# Substitutions in a nanobody against a Glc-family PTS system IIA component

The target was the PTS system IIA component, Glc family, from Bacillota.

Target sequence: MGIFKKKIEINCPIEGKVSPLEYCPDEVFSKGMTGEGVVIFPTGNIVYAPYDCKVEFIFESKHAIALKGSGIECLIHVGLDTNVLKGNGFKVFVEAGENVKQGDKLIEFDIMVLKKHHCIDATPFVFTNLNRRDITVDQYGMVDANIPFITIERK

Starting nanobody, numbered sequentially along the chain: EVQLLESGGGLVQPGGSLRLSCAASGFTGVTLRESWVRQAPGKGPEWVSAINGLSGSTDYADSVKGRFTISRDNSKNTLYLQMNSLRAEDTAVYYCAKVNVEYDRIKYYRGQGTLVTVSS

This is the structural model for those sequences.
Amino acid sequence: MGIFKKKIEINCPIEGKVSPLEYCPDEVFSKGMTGEGVVIFPTGNIVYAPYDCKVEFIFESKHAIALKGSGIECLIHVGLDTNVLKGNGFKVFVEAGENVKQGDKLIEFDIMVLKKHHCIDATPFVFTNLNRRDITVDQYGMVDANIPFITIERK
Amino acid sequence: EVQLLESGGGLVQPGGSLRLSCAASGFTGVTLRESWVRQAPGKGPEWVSAINGLSGSTDYADSVKGRFTISRDNSKNTLYLQMNSLRAEDTAVYYCAKVNVEYDRIKYYRGQGTLVTVSS
């Protein structure tokens, strides 16, 4: 019996086309191995904090960031195989351990650098500690950054 | 070289209990997620439970919540699944899985599995 379910609204972290995660052209993500979520094909170039959270860690090549807070753990991984860029095209505005508010700028990336180096821009946004039943994607398709688009319910 | 080795499966009557273990060896880097996934005969894989590698946060599929407990002993580098109040529908091969960040890349690993049979 779930007496007190907590609803948490998650903002879209990157302006772009939001698609079901199974459309991600990387099986580690598309088969849910990292958790459930979405894939975003960016039209913007800035990653924003999707909710009030703490930066858990930042990948050395600055292409991905893990966040935690409110019982939610998530990963935003800009593009696929973008670790090979060794930070080229990425700028980070936060540090591991920092508390951030929904809408804070986390990472700026240059999509043309990804394209020049033949990286796919598909950007998984996954919840590493949740399953599909906890996650409702309220909006697919084109979504502006910082617009609520996912609702999470915890039991 | 890396290895995940499940153990603790077997035959058990409905209502019984089993404790599965998954010994991890050879891993480097940061663990993002450890999980148990099961596959019943003729069915696709079903996620059972996960534990976040850094925070220790846990979650469970509705079908097992309240009956199964995931835990980790960092000193033994071992993941556990305590399964109580077992039902026939829990019959499956149980796999442990691990998602790591290694050399700035996300890597997925799955063990060979251990069979759990729940039957009269």
């Amino acid at each position: 019996m779930g007496i007190f379910k907590k609803k948490i609204e998650i903002n879209c972290p990157i302006e772009g086309k939001v698609s079901p995660l199974e459309y991600c052209p990387d099986e580690v993500f598309s088969k849910g191995m990292t958790g459930e979520g979405v894939v975003i094909f960016p039209t913007g170039n800035i990653v924003y904090a999707p909710y009030d959270c703490k930066v858990e860690f930042i990948f050395e090549s600055k292409h991905a960031i893990a966040l935690k807070g409110s019982g939610i753990e998530c990963l935003i991984h800009v593009g696929l195989d973008t670790n090979v860029l060794k930070g080229n095209g990425f700028k980070v505005f936060v540090e591991a351990g920092e508390n951030v508010k929904q809408g804070d700028k986390l990472i700026e990336f240059d999509i043309m650098v990804l394209k020049k180096h033949h990286c796919i821009d598909a950007t998984p946004f996954v919840f590493t500690n949740l399953n599909r039943r906890d996650i409702t994607v309220d909006q697919y398709g084109m979504v502006d950054a910082n617009i609520p688009f996912i609702t999470i319910e915890r039991k | 070289e890396v290895q995940l080795l499940e153990s603790g499966g077997g035959l058990v009557q409905p209502g019984g209990s089993l404790r599965l273990s998954c010994a991890a060896s050879g891993f480097t880097g940061v663990t993002l997620r450890e999980s148990w996934v099961r596959q019943a005969p003729g069915k696709g894989p079903e996620w059972v439970s996960a534990i976040n590698g850094l925070s220790g946060s846990t979650d469970y599929a509705d079908s097992v919540k309240g009956r199964f407990t995931i835990s980790r002993d960092n000193s033994k580098n071992t993941l556990y699944l305590q399964m109580n109040s077992l039902r026939a529908e829990d019959t499956a091969v149980y796999y442990c899985a691990k998602v790591n960040v290694e050399y700035d890349r996300i890597k997925y690993y799955r063990g060979q599995g251990t069979l759990v049979t729940v039957s009269s």

All structures and effects on binding are a model's predictions, presumably reasonable but never measured.

## L54I

In the binder's CDR2, L54 rested against target E56. The isoleucine mutant was predicted to bind more tightly and became the parent sequence.

I54 touched both E56 and F57 of the target, so branching nearer the backbone may have suited this surface. The pose also shifted: binder E46 gained a salt bridge to target R133, while binder R33 left target M33 and T34. The benefit therefore need not have been local.

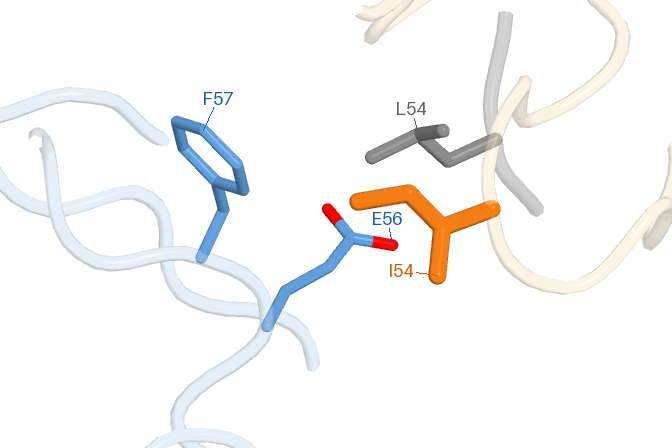
L54I, with the old side chain in gray, the new one in orange, and target E56 and F57 in blue. The close-ups each come from a single predicted structure, whose polar contacts are dashed; a bond that most other predictions lack is treated as absent in the text.

## V99L

V99, in the binder's CDR3, had no consistent target contact in the new parent sequence. The calculation favored leucine here, and V99L was carried forward.

L99 lay against target T34. Its extra carbon probably let it span a gap that valine could not.

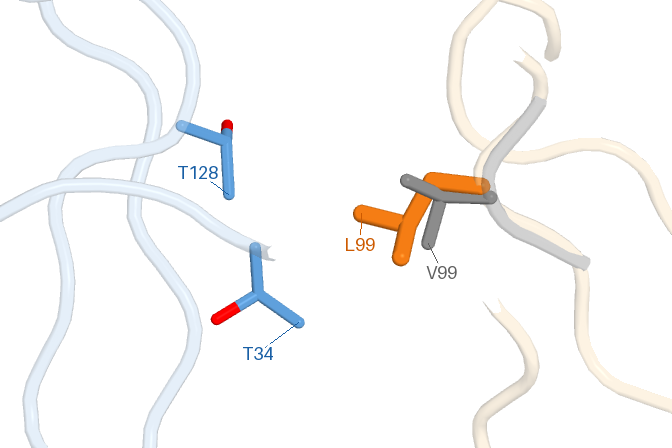
V99L with target T34 and T128.

## R105S

Serine next replaced binder R105, a CDR3 residue that leaned on target N83. The substitution was predicted to be harmless but brought no gain, so arginine stayed.

S105 only grazed N83, suggesting that this packing contributed little.

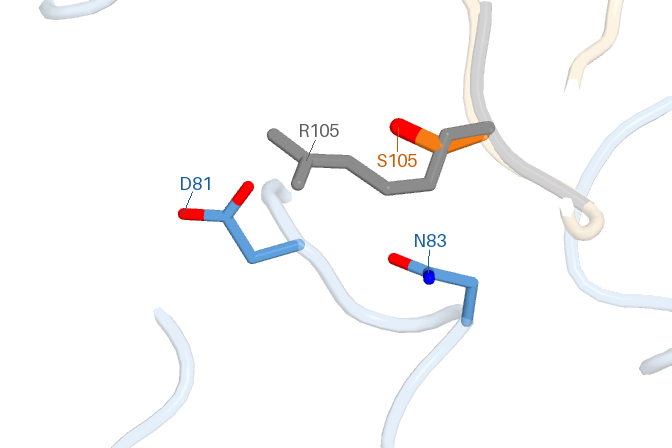
R105S with target D81 and N83.

## D104N

Binder D104, also in CDR3, touched target F59, E60, S61 and N83, with hydrogen bonds to S61 and the backbone of E60 and S61. Its charge lay close to that of E60. The mutant with neutral asparagine was inferior by the score and was dropped.

N104 kept those hydrogen bonds and added one from its backbone to target H63, but no longer touched F59 or N83. The lost packing may have outweighed any relief of repulsion.

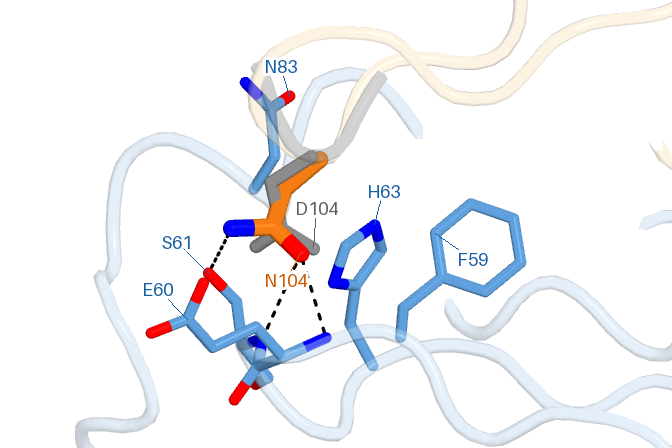
D104N with target F59, E60, S61, H63 and N83.

## N52Y

In CDR2, binder N52 formed hydrogen bonds to target E56 and E73. Tyrosine in its place was predicted to destabilize the complex greatly, and the parent sequence was kept.

Y52 pressed against target E73, T128 and N129 but made neither bond. Binder W47, S57 and D59 also lost hydrogen bonds to the target, as though the ring had disturbed the surrounding polar network.

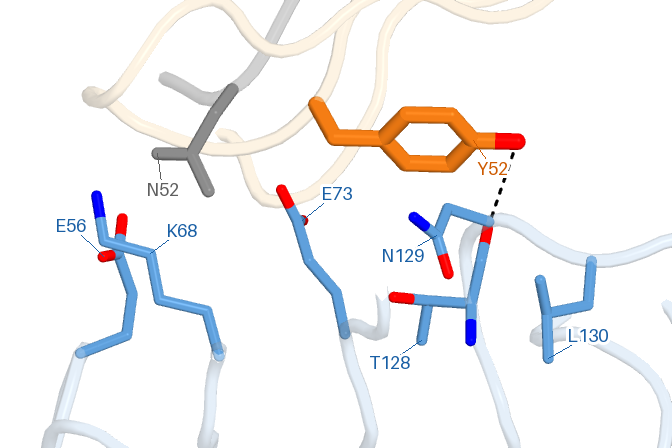
N52Y with target E56, K68, E73, T128, N129 and L130.

## N52Q

Glutamine preserved the amide with which binder N52 bonded to target E56 and E73, but set it one carbon farther out. This mutant was strongly disfavored by the calculation and was discarded.

Q52 touched E73 without bonding to either glutamate, and binder W47 and Y60 lost backbone hydrogen bonds to the target. The amide's placement apparently mattered as much as its chemistry.

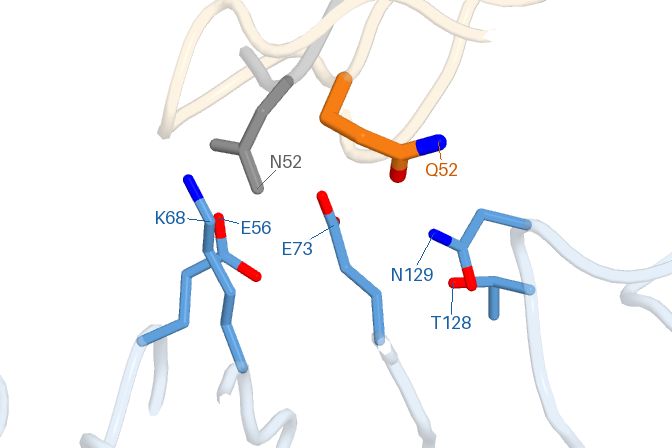
N52Q with target E56, K68, E73, T128 and N129.

## S55L

Binder S55, in CDR2, was hydrogen-bonded to target K68. Exchanging it for leucine was predicted to be helpful, and S55L joined L54I and V99L in the parent sequence.

L55 gave up the bond and settled against target E56 and K68. Glutamate and lysine carry their charges on nonpolar stems, and covering these may have been worth more than a hydrogen bond that water could also supply.

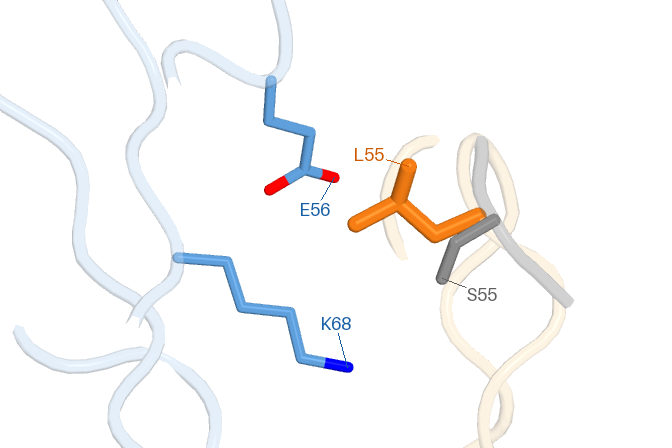
S55L with target E56 and K68.

## R105N

In this parent sequence, binder R105 touched target N83 and also formed a salt bridge with target D81. An asparagine mutant was about equal by the score and was not adopted.

N105 retained only the N83 contact. The salt bridge seemed dispensable, as ion pairs exposed to water often are.

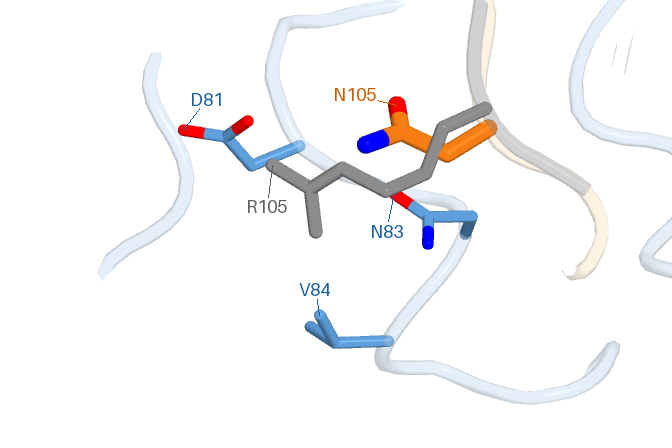
R105N with target D81, N83 and V84.

## V30W

V30, in the binder's CDR1, sat against the ring of target F57. With tryptophan there, the nanobody was predicted to bind far more weakly, so valine remained.

W30 still touched F57 but found no new partner. Binder I54 gained contact with F57 as binder L32 lost it, and binder K65 lost its hydrogen bond to the backbone of target K155. The bulky ring probably forced its neighbors to rearrange.

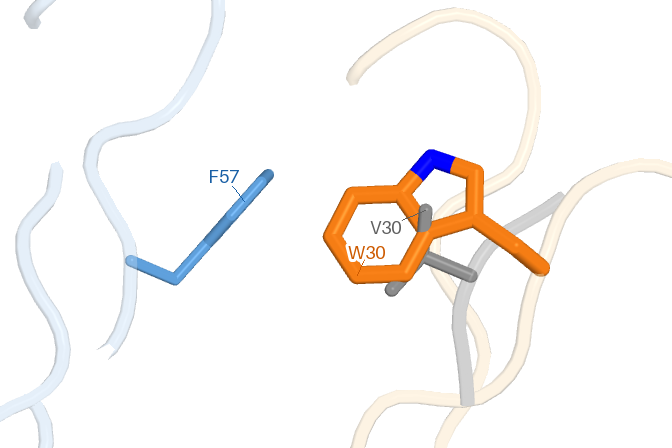
V30W with target F57.

## N52R

Arginine put a positive charge where binder N52 had bonded to the acidic target residues E56 and E73. The substitution was predicted to be very harmful and was not kept.

R52 formed a salt bridge with E73, but lost the E56 bond and lay against positively charged target K68. Binder I54 also left E56. Repulsion and crowding likely cost more than the ion pair returned.

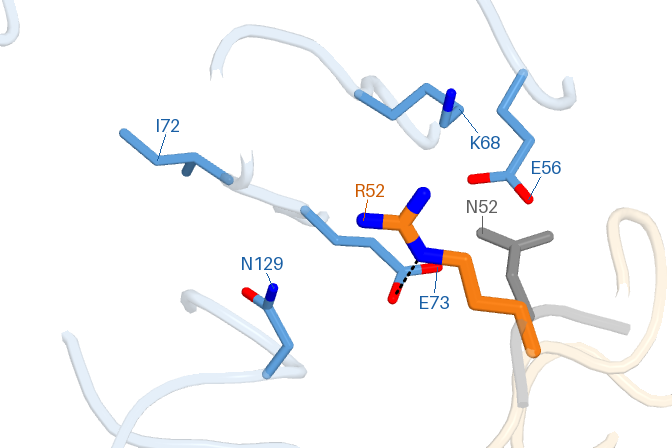
N52R with target E56, K68, I72, E73 and N129.

## N52S

Binder N52, with its bonds to target E56 and E73, was next shortened to serine. The calculation disfavored this mutant, though less severely than the earlier ones at this position, and asparagine stayed.

S52 bonded to E73 and touched target N129, but seemed too short to hold E56 as well. The pose shifted, and binder R33 lost its salt bridge to E73 and its contacts with target T128.

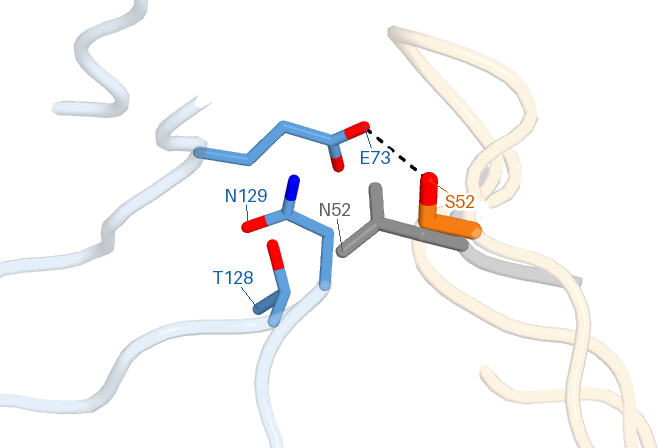
N52S with target E73, T128 and N129, the old binder laid onto the new pose.

## Y103F

Y103, in the binder's CDR3, made only glancing contact with target N83. Removing its hydroxyl was predicted to be neither helpful nor harmful, and the parent sequence stood.

F103 likewise only brushed N83, consistent with a position at the margin of the interface.

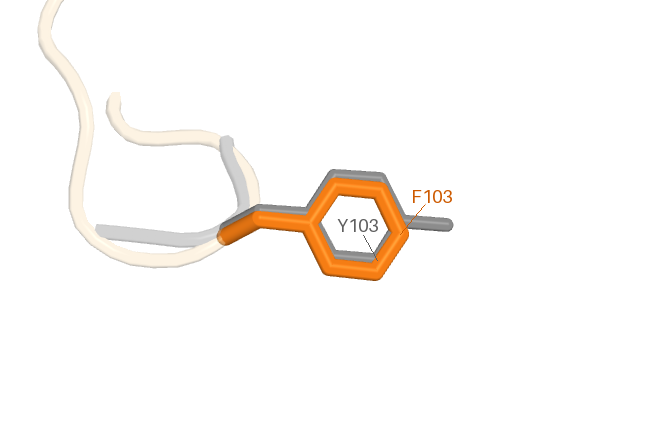
Y103F, with no target residue near enough to be drawn.

## D104N with L55 present

Asparagine again replaced binder D104, which still contacted target F59, E60, S61 and N83 and now also bonded through its backbone to target H63. The substitution was predicted to destabilize the complex and was set aside.

As before, the hydrogen bonds survived while packing against F59 and N83 disappeared, this time along with packing against S61. Aspartate appeared to seat itself more closely in this target loop.

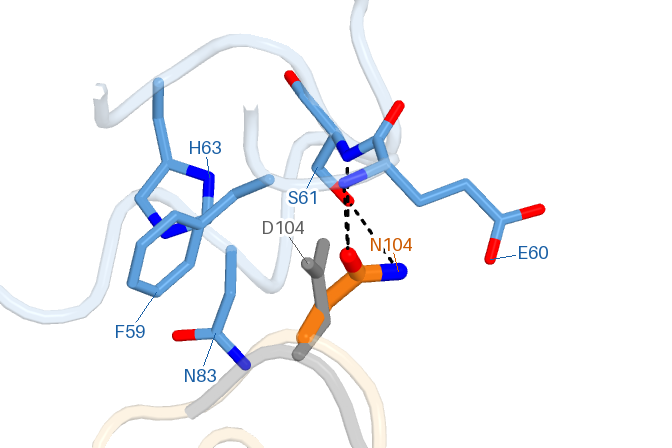
D104N with target F59, E60, S61, H63 and N83.

## L55K

Binder L55, lying against target E56 and K68, was changed to lysine. By the score, the mutant was inferior to the parent sequence, which kept its leucine.

K55 lost that packing, formed no salt bridge with E56 and came near the like charge of target K54. Binder R33 also lost its hydrogen bond to target T128. The nearby lysines may have made this patch unwelcoming to a positive charge.

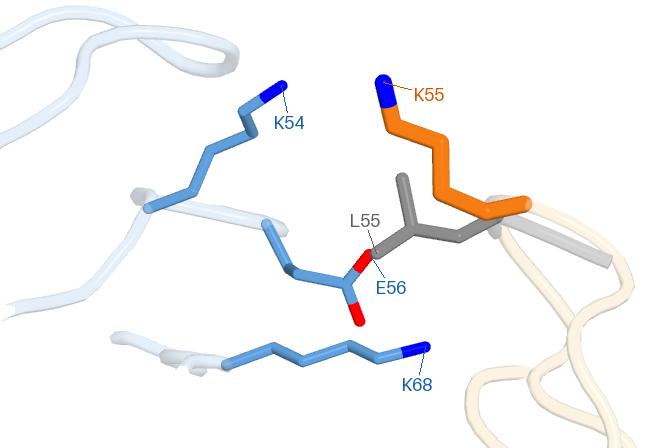
L55K with target K54, E56 and K68.

## N52W

Tryptophan brought a large ring with a hydrogen-bond donor to the place where binder N52 linked target E56 and E73. Much weaker binding was predicted, and the mutant was discarded.

W52 bonded to E56 and packed against target E56, K68 and E73, but lacked the E73 hydrogen bond. Binder R33 lost its bond to target T128, and binder I54 left E56. Added packing apparently could not replace the polar network.

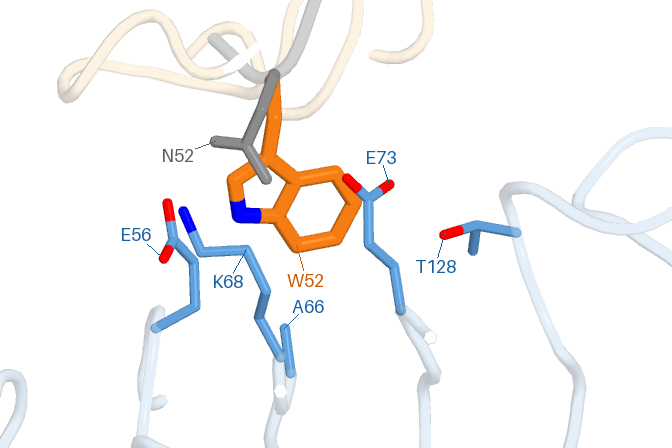
N52W with target E56, A66, K68, E73 and T128.

## N52Y with L55 present

Tyrosine was tried again in the current parent sequence, where binder N52 still bonded to target E56 and E73. This mutant was far inferior by the score and was dropped.

Y52 touched only target T128 and N129. The pose shifted, and binder R33 traded its contacts with target E73 and T128 for a bond to the backbone of target M33. In both backgrounds, the ring seemed to disrupt its neighbors' interactions.

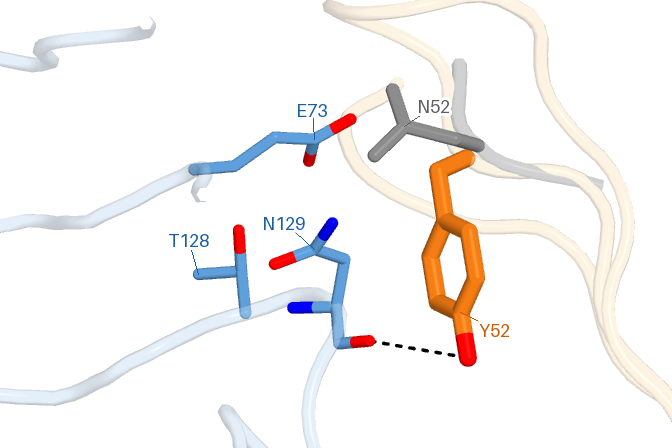
N52Y with target E73, T128 and N129, the old binder laid onto the new pose.

## R33K

Binder R33, in CDR1, formed salt bridges with target E56 and E73 and a hydrogen bond with target T128. Lysine, which carries the same charge, was predicted to destabilize the complex severely, so arginine was retained.

K33 kept the E73 salt bridge and the T128 bond, but lost the bridge to E56 and the packing against E73. Arginine's broad guanidinium group could probably span both glutamates in a way that a single amino group could not.

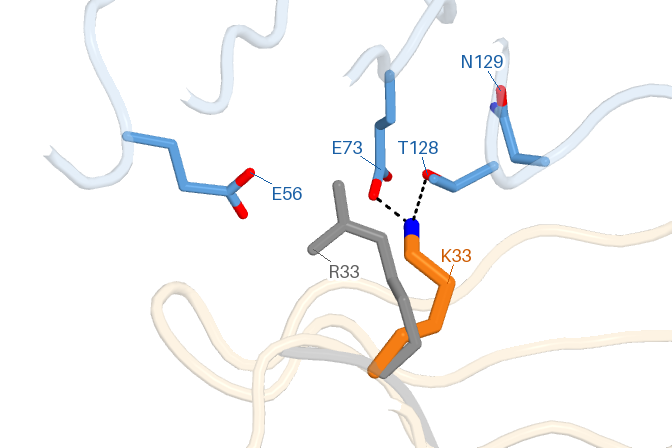
R33K with target E56, E73, T128 and N129.

## L54I, S55L and V99L together

The best design overall carried L54I, S55L and V99L. It was far superior to the starting nanobody by the score, and its interface was predicted with confidence.

Final sequence: EVQLLESGGGLVQPGGSLRLSCAASGFTGVTLRESWVRQAPGKGPEWVSAINGILGSTDYADSVKGRFTISRDNSKNTLYLQMNSLRAEDTAVYYCAKLNVEYDRIKYYRGQGTLVTVSS

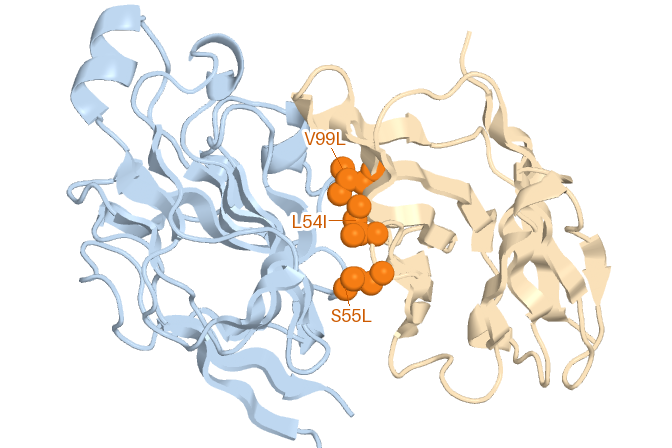
The final complex, with the target in pale blue, the binder in pale orange, and the side chains changed by L54I, S55L and V99L as orange spheres.

## What this target wants from a binder

Above all, the predictions favored engaging target E56 and E73 together, through arginine at binder position 33 and asparagine at 52. Every replacement tried at either position broke this double link and was predicted to be harmful. They also favored aspartate over asparagine at binder position 104, against the target loop from F59 to H63.

Around these polar anchors, the calculation preferred aliphatic side chains of modest size: valine at binder position 30 against target F57, isoleucine at 54 against E56, leucine at 55 against E56 and K68, and leucine at 99 against T34. Binder positions 103 and 105 tolerated the substitutions tried without benefiting from them.

The predictions argued against bulky rings at binder positions 30 and 52, and against positive charges at 52 and 55, where target lysines lay near the glutamates. They also disfavored seemingly conservative substitutions at the anchors, where a side chain's exact reach and shape appeared to matter.